Interviewer: What is the target?

Designer: A phosphopantetheine-binding protein from Rhizobium radiobacter, possibly just one domain of it. The site is mostly helical, with adjoining loops.

Interviewer: The target sequence is: MDFVEPKTATQIKVAKIWSEVLSIGPVGLDDDFFELGGDSFDATRVLTRVKEEFSKPLSFRNLVEAPVLRDFSRLIAV

The starting antibody Fv is: VH: QVQLKESGPDLVQPSQTLSLTCTVSGFSVSGKAFHWVRQPPGKGLEWVGTLRANGGVYYNSALKSRLSISRDTSKNQVFLKLSSLETEDTAMYYCTRVFYDKETGRIVGYWGQGTSVTVSS VL: DIQMTQTTSSLSASLGDRVTFSCRASQDILNAFNWYQQKPDGTVKLLIFYTDILASGVPSRFSGSGSGTDYSLTIANLEQEDFATYFCQQIFDLPATFGSGTKLEIK

Folding the sequences together gives this model.
């Protein structure tokens, strides 16, 4: 899968959150959280960071239903 | 058929190192997270540590200085090593994995049957 | 560390009953909360993941709910196989602590 660079401010921040939580290099728009190796603890940390940085109390169901960075970022954007 | 099976010595002495193996069948351990959980006799469950998908680890701070968790992908095994054993390390030890199964859309939890370890002189 | 409190150590109920288990976290854990069943032979299985998601292979008579610090597991139409001990766990922060367990005794 080719790397697709995050563009919007929200996409860039979410990609950084995933990169930091998962301890991996740059995360692209088409990357899937679970295919990147995200586990239940990682998911918890992502959701916590999203609530802290965006004031969006997203759920684990939201992540499961939109696990690709592009789609997950859409849930956050206003 | 998926199975996680813990194995190792059932009796060890204080100050020795415990080495446990979780043998996995039905899927590859490569790139997957696994957890070790233990239960002292008559007590509740205690999270020991986690082997992350990327090869990193999370350790219970109470055990961190004595604990090592790793995998061998060629043998399809996950390991727990706990050094400087104490009688309080007597417990049933479990390996476990929880994940989202994209094909079925369901959360799947796998637990081994557990292996009993007694630390006694 | 986050403490998980199951104040009831044992419950007694009859077959066919509805029972509810309670677990309280010492702080908000943002629904990062699981339930497990341990049979008398020591076998453990995941029942509920992340507050209310039923794990694969778990009967629909099991359900979870809660938010913040207060979480519950409910078994509807209690069956003989439900005789077991039930543990809660938070996965919000390390160490991923468990409650002390509640034993369900079937009368």
């Amino acid at each position: 899968m080719d790397f697709v660079e995050p563009k919007t401010a929200t996409q860039i921040k979410v990609a950084k959150i995933w990169s930091e939580v998962l301890s991996i290099g740059p995360v692209g728009l088409d990357d899937d959280f679970f295919e990147l190796g995200g586990d239940s603890f990682d998911a918890t940390r992502v959701l916590t960071r999203v609530k802290e940085e965006f004031s969006k109390p997203l759920s684990f169901r939201n992540l499961v239903e939109a696990p690709v960075l592009r789609d997950f970022s859409r849930l956050i954007a206003v | 058929q998926v199975q996680l099976k813990e194995s190792g010595p059932d009796l060890v002495q204080p100050s020795q190192t415990l080495s446990l193996t979780c043998t996995v069948s039905g899927f590859s351990v490569s790139g997957k997270a696994f957890h070790w959980v233990r239960q002292p006799p008559g007590k509740g469950l205690e999270w020991v540590g986690t082997l992350r998908a990327n090869g990193g680890v999370y350790y219970n701070s109470a055990l961190k200085s004595r604990l090592s968790i790793s995998r061998d992908t060629s043998k399809n095994q996950v390991f727990l090593k706990l050094s400087s054993l104490e009688t309080e390390d007597t417990a049933m030890y479990y390996c476990t994995r929880v994940f989202y199964d994209k094909e079925t859309g369901r959360i799947v939890g796998y637990w081994g049957q557990g292996t009993s370890v007694t630390v006694s002189s | 560390d986050i403490q998980m409190t199951q104040t009831t150590s044992s419950l007694s109920a009859s077959l066919g009953d509805r029972v509810t288990f309670s677990c309280r976290a010492s702080q908000d854990i943002l629904n990062a909360f699981n339930w497990y069943q341990q049979k008398p032979d020591g076998t453990v299985k995941l029942l509920i993941f992340y507050t209310d998601i039923l794990a694969s292979g778990v009967p629909s008579r099991f359900s979870g709910s809660g938010s913040g610090t207060d979480y519950s597991l409910t078994i509807a139409n209690l069956e003989q196989e439900d005789f077991a001990t039930y543990f809660c766990q938070q996965i919000f922060d390390l160490p991923a602590t468990f409650g002390s367990g509640t034993k369900l005794e079937i009368k």

Designer: Numbering is sequential along each chain. Residues marked heavy or light are the antibody's; the rest are the target's. Every structure and binding outcome here is computed, not measured.

Interviewer: Light Leu30 rests against Lys51, and light Ile91 against Ser40. Does light p.Leu30Glu/p.Ile91Ser weaken binding?

Designer: Yes, greatly, in the prediction. Light Glu30 only grazes Thr48, forming no salt bridge with Lys51, and light Ser91 brushes Phe41 and Thr44. Both polar replacements give up packing, the likely cost.

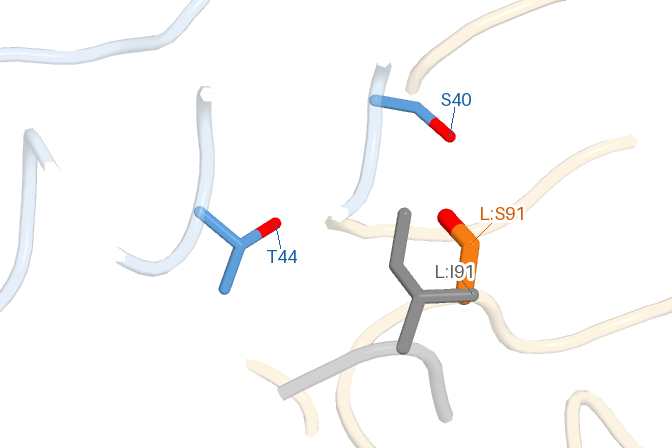
Light p.Ile91Ser beside Ser40 and Thr44, with the old side chain gray, the new one orange and target residues blue. In every panel, a dashed line is a polar contact in that particular model; the text follows the consensus of the predictions, so the two can differ.

Interviewer: Heavy Ala33 touches Asp39, light Asp52 pairs with Arg61, and light Asp93 has no steady partner. Would heavy p.Ala33His with light p.Asp52Lys/p.Asp93Arg bind less well than the parent sequence, our best so far?

Designer: Yes, less well, as modelled. Heavy His33 hydrogen-bonds to Asp42 and light Arg93 pairs with Glu52, but light Lys52 loses Arg61. Reversing the charge facing that arginine may outweigh the gains.

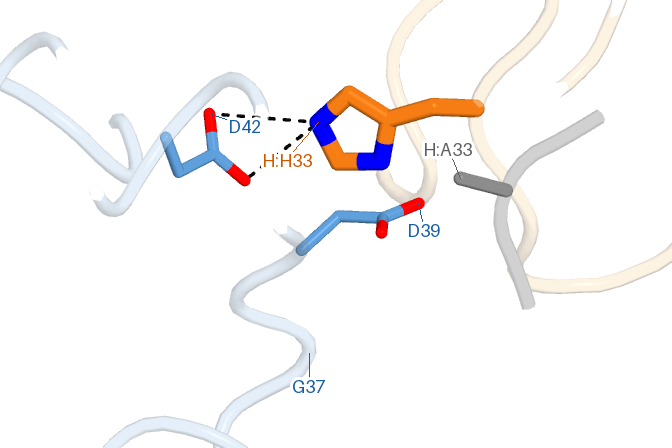
Heavy p.Ala33His with Gly37, Asp39 and Asp42.

Interviewer: Heavy Tyr100 lies against Phe34 and Val64, light Phe49 against Ser40 and Phe60, and light Phe92 against Thr48. Does heavy p.Tyr100Phe with light p.Phe49Ile/p.Phe92Tyr make a better or worse binder?

Designer: A better predicted binder, and the new parent sequence. Heavy Phe100 keeps its nonpolar partners, while light Ile49 and light Tyr92 make only glancing contact. Light Tyr50 leaves Leu47 and gains hydrogen bonds to Ser40 and Thr44. The smaller neighbour may let it settle, though no replacement can be credited alone.

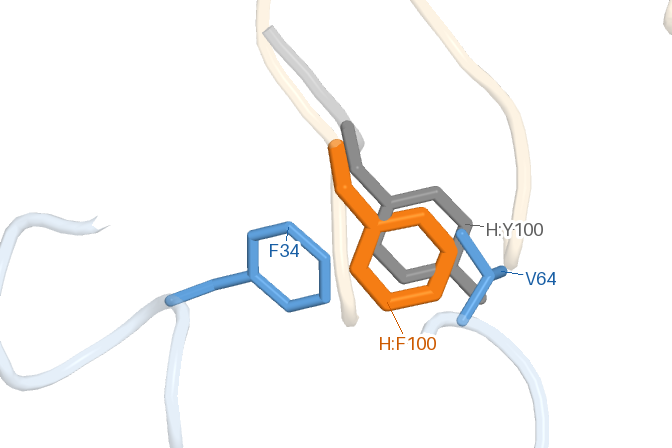
Heavy p.Tyr100Phe with Phe34 and Val64.

Interviewer: Heavy Arg52 hydrogen-bonds to Val21's backbone and Ser23, and pairs with Asp42. Light Ile49 skims Ser40 and Phe60, and light Tyr50 engages Ser40, Thr44 and Phe60. What happens with heavy p.Arg52Phe and light p.Ile49Leu/p.Tyr50Arg?

Designer: Predicted binding drops sharply. No reliable pose emerges, so the new contacts are unknown. Phenylalanine cannot supply arginine's polar bonds, and a charge at light 50 may suit Phe60 poorly.

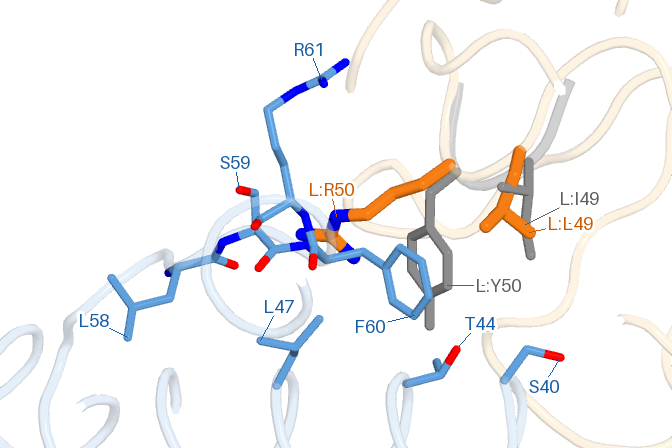
Light p.Tyr50Arg/p.Ile49Leu laid onto the parent sequence's pose, near Ser40, Thr44, Phe60 and Arg61.

Interviewer: Light Ile91 now contacts Ser40 and Phe41, and light Leu94 contacts Phe41. Summarise the consequence of light p.Ile91Val/p.Leu94Tyr.

Designer: Reduced predicted binding. Both still reach Phe41, but light Val91 misses Ser40. Heavy Trp47 and heavy Tyr58 also lose Phe41, suggesting that the pocket around this ring is sensitive to shape.

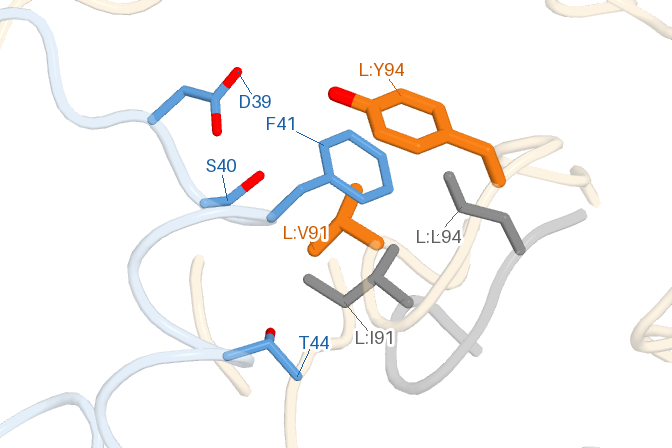
Light p.Ile91Val/p.Leu94Tyr near Ser40 and Phe41.

Interviewer: Heavy Arg52 holds Val21, Ser23 and Asp42, light Ile53 meets Phe60 and Arg61, and light Ile91 meets Ser40 and Phe41. Would heavy p.Arg52His with light p.Ile53Val/p.Ile91Phe lose grip?

Designer: Yes, its modelled grip loosens greatly. Heavy His52, shorter and mostly neutral, loses the salt bridge and hydrogen bonds. Light Val53 scarcely reaches Phe60, and light Phe91 keeps only Phe41. Any of these losses could contribute.

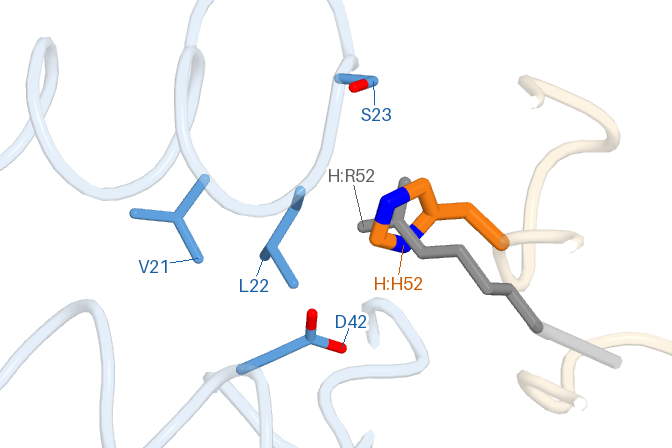
Heavy p.Arg52His with Val21, Leu22, Ser23 and Asp42.

Interviewer: Heavy Asn54 bonds to Leu22's backbone. Heavy Tyr58 touches Phe41, Asp42 and Arg45, and light Tyr50 touches Ser40, Thr44 and Phe60. Does heavy p.Asn54Ser/p.Tyr58Gly with light p.Tyr50Asp weaken binding?

Designer: Yes, it is predicted to. Heavy Ser54 keeps Leu22 and adds Ser23, but heavy Gly58 has no lasting contact and light Asp50 only skims the surface. Removing both rings probably costs too much packing.

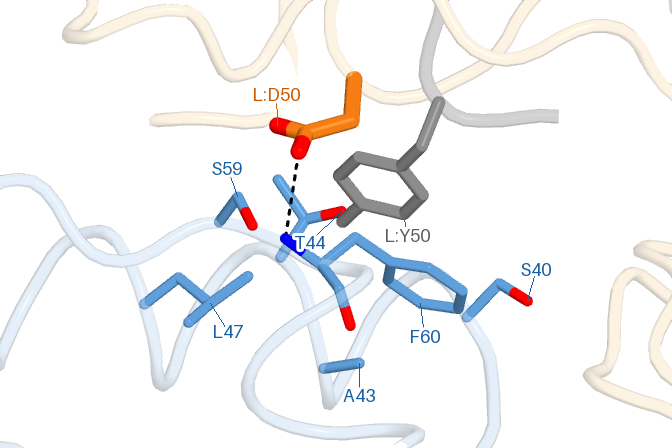
Light p.Tyr50Asp near Ser40, Thr44, Leu47 and Phe60.

Interviewer: Heavy Ile107 sits against Phe60, and light Ile49 brushes Ser40 and Phe60. Would heavy p.Ile107Tyr with light p.Ile49Asp bind less well?

Designer: Yes, far less well, by prediction. Heavy Tyr107 retains Phe60, light Asp49 just grazes Ser40, and heavy Phe100 loses Phe34. A carboxylate is plausibly costly beside this nonpolar patch, though the bulkier tyrosine may also disturb it.

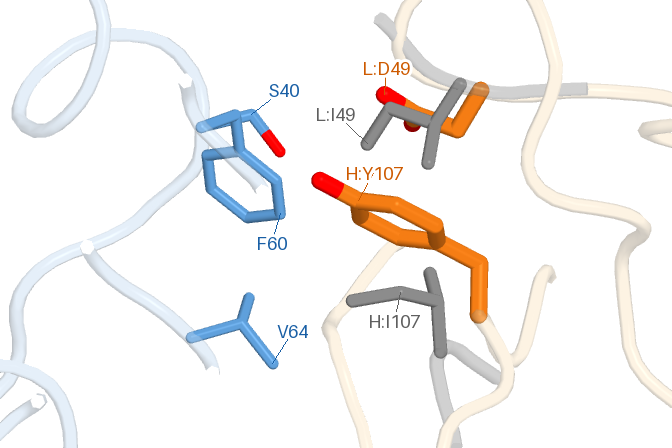
Heavy p.Ile107Tyr and light p.Ile49Asp with Ser40, Phe60 and Val64.

Interviewer: Light Tyr50 spans Ser40, Thr44 and Phe60, and light Ile91 spans Ser40 and Phe41. Is light p.Tyr50Leu/p.Ile91Val a better or worse binder?

Designer: A much worse one, as computed. Light Leu50 retains only Phe60, and light Val91 only Phe41. Staying hydrophobic seems insufficient when the smaller side chains both let go of Ser40.

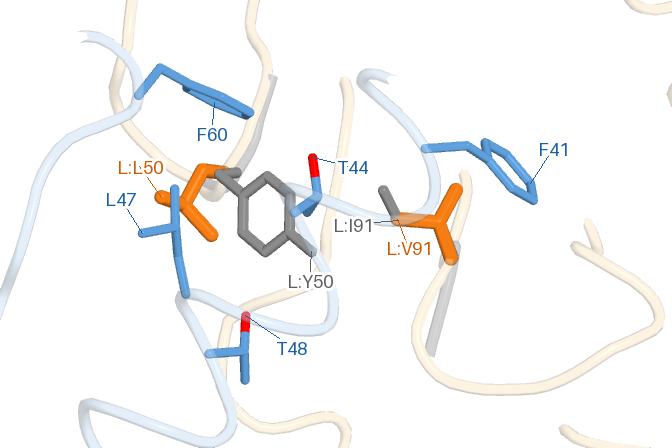
Light p.Tyr50Leu/p.Ile91Val near Phe41, Thr44 and Phe60, with the old binder laid onto the new pose.

Interviewer: Heavy Tyr58 packs against Phe41 and hydrogen-bonds to Asp42 and Arg45. Heavy Phe100 covers Phe34 and Val64, and light Ala32 grazes Thr44. What happens with heavy p.Tyr58Phe/p.Phe100Tyr and light p.Ala32Ser?

Designer: Predicted binding decreases. Heavy Phe58 keeps only Phe41, while the other replacements keep their contacts. The lost hydrogen bonds may matter, or the hydroxyl restored at heavy 100 may suit its nonpolar partners poorly.

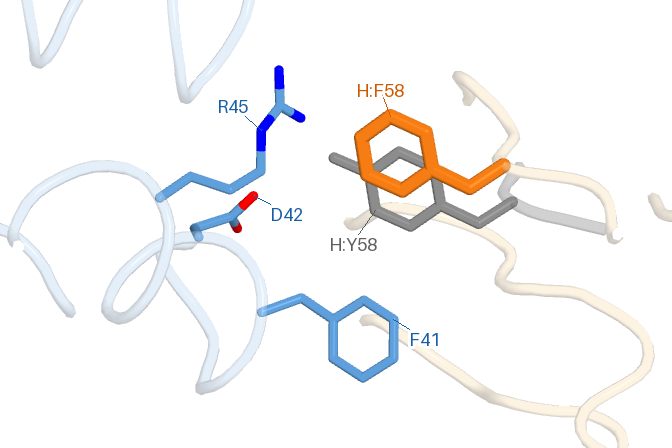
Heavy p.Tyr58Phe with Phe41, Asp42 and Arg45.

Interviewer: Heavy Arg52 links Val21, Ser23 and Asp42, and heavy Lys102 pairs with Asp32 and Glu35. Summarise the effect of heavy p.Arg52Lys/p.Lys102Arg.

Designer: Reduced binding is expected. Heavy Arg102 preserves its salt bridges. Heavy Lys52 keeps the hydrogen bonds but loses Asp42, and light Tyr50 loses its hydrogen bonds. Arginine's broad, forked tip may be needed to reach all those partners together.

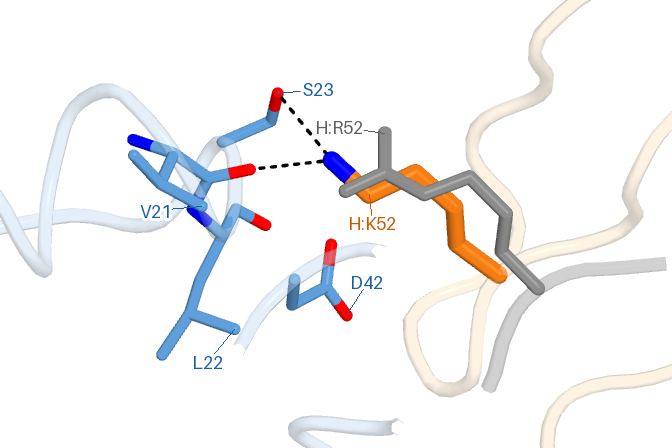
Heavy p.Arg52Lys with Val21, Leu22, Ser23 and Asp42.

Interviewer: Light Ile49 skims Ser40 and Phe60, and light Ile53 leans on Phe60 and Arg61. Would light p.Ile49Leu/p.Ile53Ser lose grip?

Designer: Yes, its predicted grip loosens. Light Leu49 settles against Phe60, but light Ser53 leaves it and hardly reaches Arg61. Light Tyr50 again loses its hydrogen bonds. Serine is probably too small to replace isoleucine's packing.

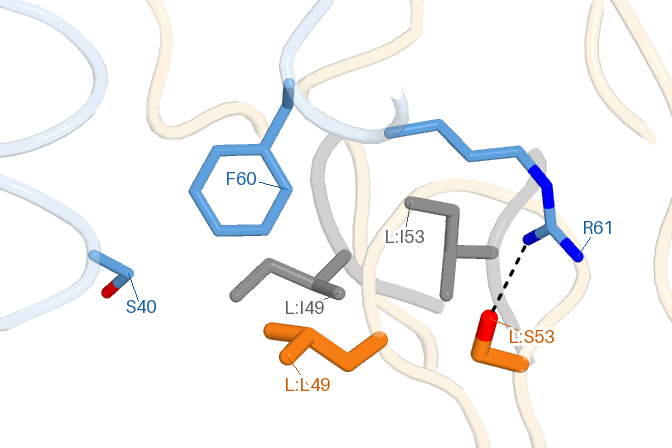
Light p.Ile49Leu/p.Ile53Ser with Ser40, Phe60 and Arg61.

Interviewer: Heavy Phe100 contacts Phe34 and Val64, and light Ile91 contacts Ser40 and Phe41. Does heavy p.Phe100Ile with light p.Ile91Asp weaken binding?

Designer: Yes, severely, in the model. Heavy Ile100 keeps its partners and adds Phe60. Light Asp91 trades Ser40 for Thr44 and puts a charge against Phe41, which heavy Trp47 releases. That charge is the likelier problem.

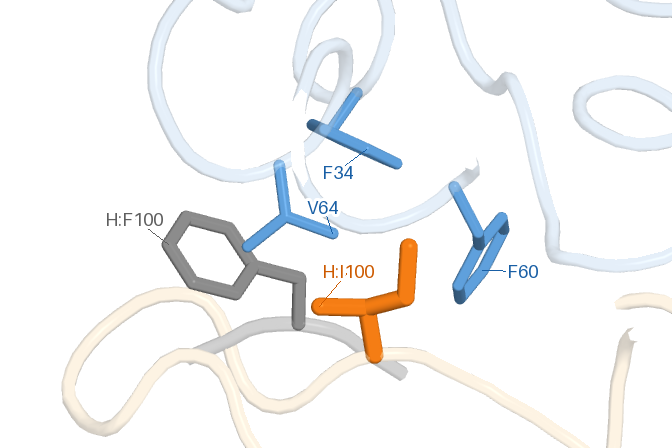
Heavy p.Phe100Ile with Phe34, Phe60 and Val64.

Interviewer: Heavy Ala33 touches Asp39. Light Tyr50 hydrogen-bonds to Ser40 and Thr44 and lies against Phe60. Would heavy p.Ala33Ser with light p.Tyr50Phe bind less well?

Designer: No, it is predicted to bind better, and it becomes the parent sequence. Heavy Ser33 adds a hydrogen bond to Asp39, and light Phe50 packs against Ser40, Thr44 and Phe60. Either could explain the gain. The ring at light 50 seems to matter more than its hydroxyl, and heavy Tyr58's bond to Asp42, lost here, also appears dispensable.

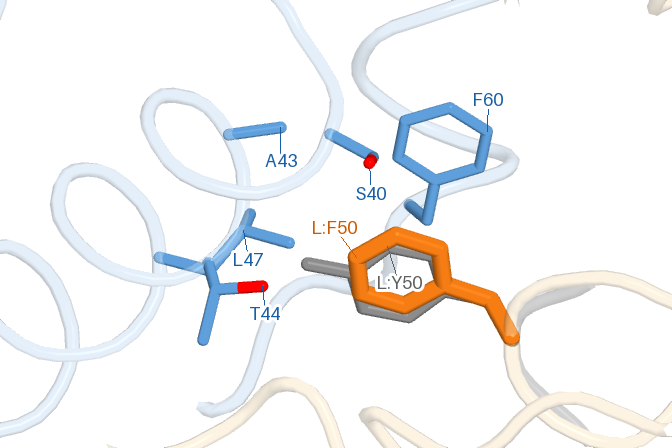
Light p.Tyr50Phe near Ser40, Thr44 and Phe60.

Interviewer: Light Ala32 meets Thr44, light Phe50 covers Ser40, Thr44 and Phe60, and light Leu94 meets Phe41. Is light p.Ala32Val/p.Phe50Asp/p.Leu94Tyr a better or worse binder?

Designer: A far worse predicted binder, with no trustworthy pose to inspect. Exchanging the ring for a charge is a plausible cause, but added bulk at the other positions could contribute.

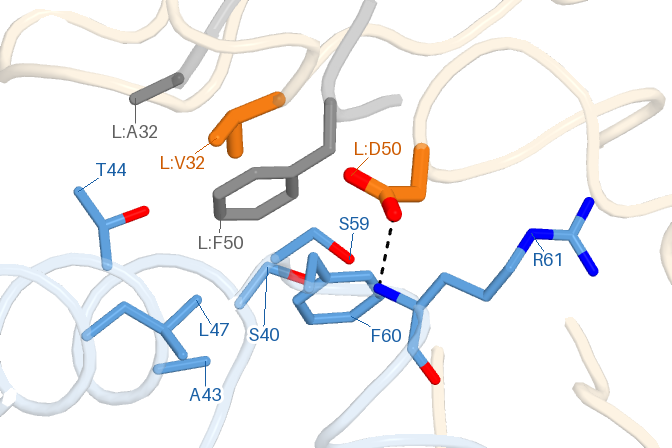
Light p.Phe50Asp/p.Ala32Val near Ser40, Thr44 and Phe60.

Interviewer: Heavy Ala53 sits against Gly37, and light Tyr92 brushes Thr44 and Thr48. What happens with heavy p.Ala53Arg and light p.Tyr92Asp?

Designer: Computed binding falls steeply. Heavy Arg53 still touches Gly37, light Asp92 hydrogen-bonds to Arg45 through backbone, and light Phe50 loses Ser40. The contacts don't readily explain so large a drop.

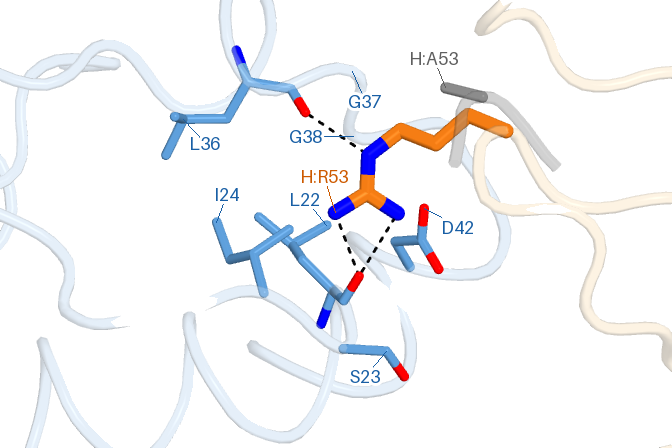
Heavy p.Ala53Arg near Leu22, Ser23, Gly37 and Asp42.

Interviewer: Heavy Tyr58 and light Ile91 both contact Phe41, and the latter also contacts Ser40. Summarise the consequence of heavy p.Tyr58Ser with light p.Ile91Leu.

Designer: Greatly reduced predicted binding. Heavy Ser58 has no steady partner, and light Leu91 keeps only Phe41. The pose shifts, bringing heavy Arg52 near the like-charged Arg45. The enclosure around Phe41 may be what holds the orientation.

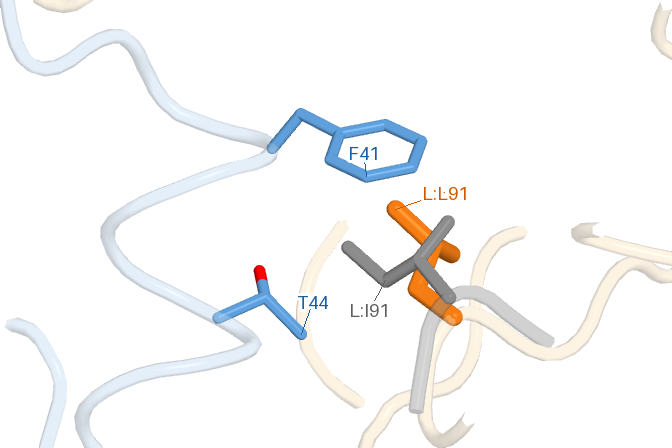
Light p.Ile91Leu with Phe41 and Thr44, the old binder laid onto the new pose.

Interviewer: Heavy Ser33 hydrogen-bonds to Asp39, and light Tyr92 grazes Thr44 and Thr48. Would heavy p.Ser33Asn with light p.Tyr92His lose grip?

Designer: Yes, its predicted grip loosens greatly. Heavy Asn33 keeps the bond to Asp39, and light His92 still grazes Thr44. Such small contact changes leave the loss unexplained.

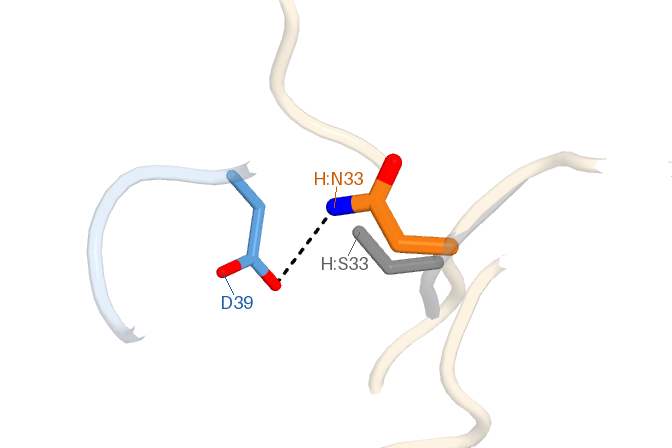
Heavy p.Ser33Asn with Asp39.

Interviewer: Which design is best overall?

Designer: The one carrying heavy p.Ala33Ser/p.Tyr100Phe and light p.Phe49Ile/p.Tyr50Phe/p.Phe92Tyr. It is predicted to bind far better than the start, with a confidently modelled interface.

Its sequence is: VH: QVQLKESGPDLVQPSQTLSLTCTVSGFSVSGKSFHWVRQPPGKGLEWVGTLRANGGVYYNSALKSRLSISRDTSKNQVFLKLSSLETEDTAMYYCTRVFFDKETGRIVGYWGQGTSVTVSS VL: DIQMTQTTSSLSASLGDRVTFSCRASQDILNAFNWYQQKPDGTVKLLIIFTDILASGVPSRFSGSGSGTDYSLTIANLEQEDFATYFCQQIYDLPATFGSGTKLEIK

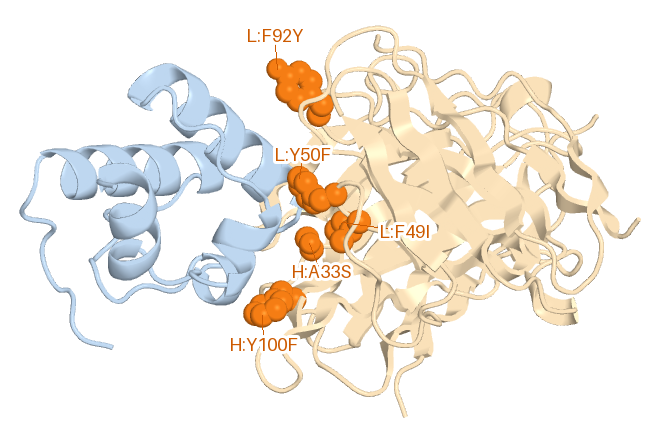
The final complex, with the target pale blue, the binder pale orange and side chains that differ from the start as orange spheres.

Interviewer: What does this target want from a binder?

Designer: The predictions favor a close enclosure around Phe41, including heavy Trp47, heavy Tyr58, light Leu94 and light Ile91. Every replacement tried at light 91 loses Ser40. They favor phenylalanine at light 50 across Ser40, Thr44 and Phe60, isoleucines at light 53 and heavy 107 against Phe60, and heavy Phe100 on Phe34 and Val64.

Around that core, they favor matched polar partners: heavy Arg52 for Val21, Ser23 and Asp42, a small hydroxyl at heavy 33 for Asp39, a positive charge at heavy 102 for Asp32 and Glu35, and light Asp52 for Arg61.

Because replacements come in groups, individual effects remain inferences. Still, the predictions argue against charges at light 49, 50 and 91, against removing the rings at light 50 and heavy 58, and against replacing heavy Arg52, even with lysine.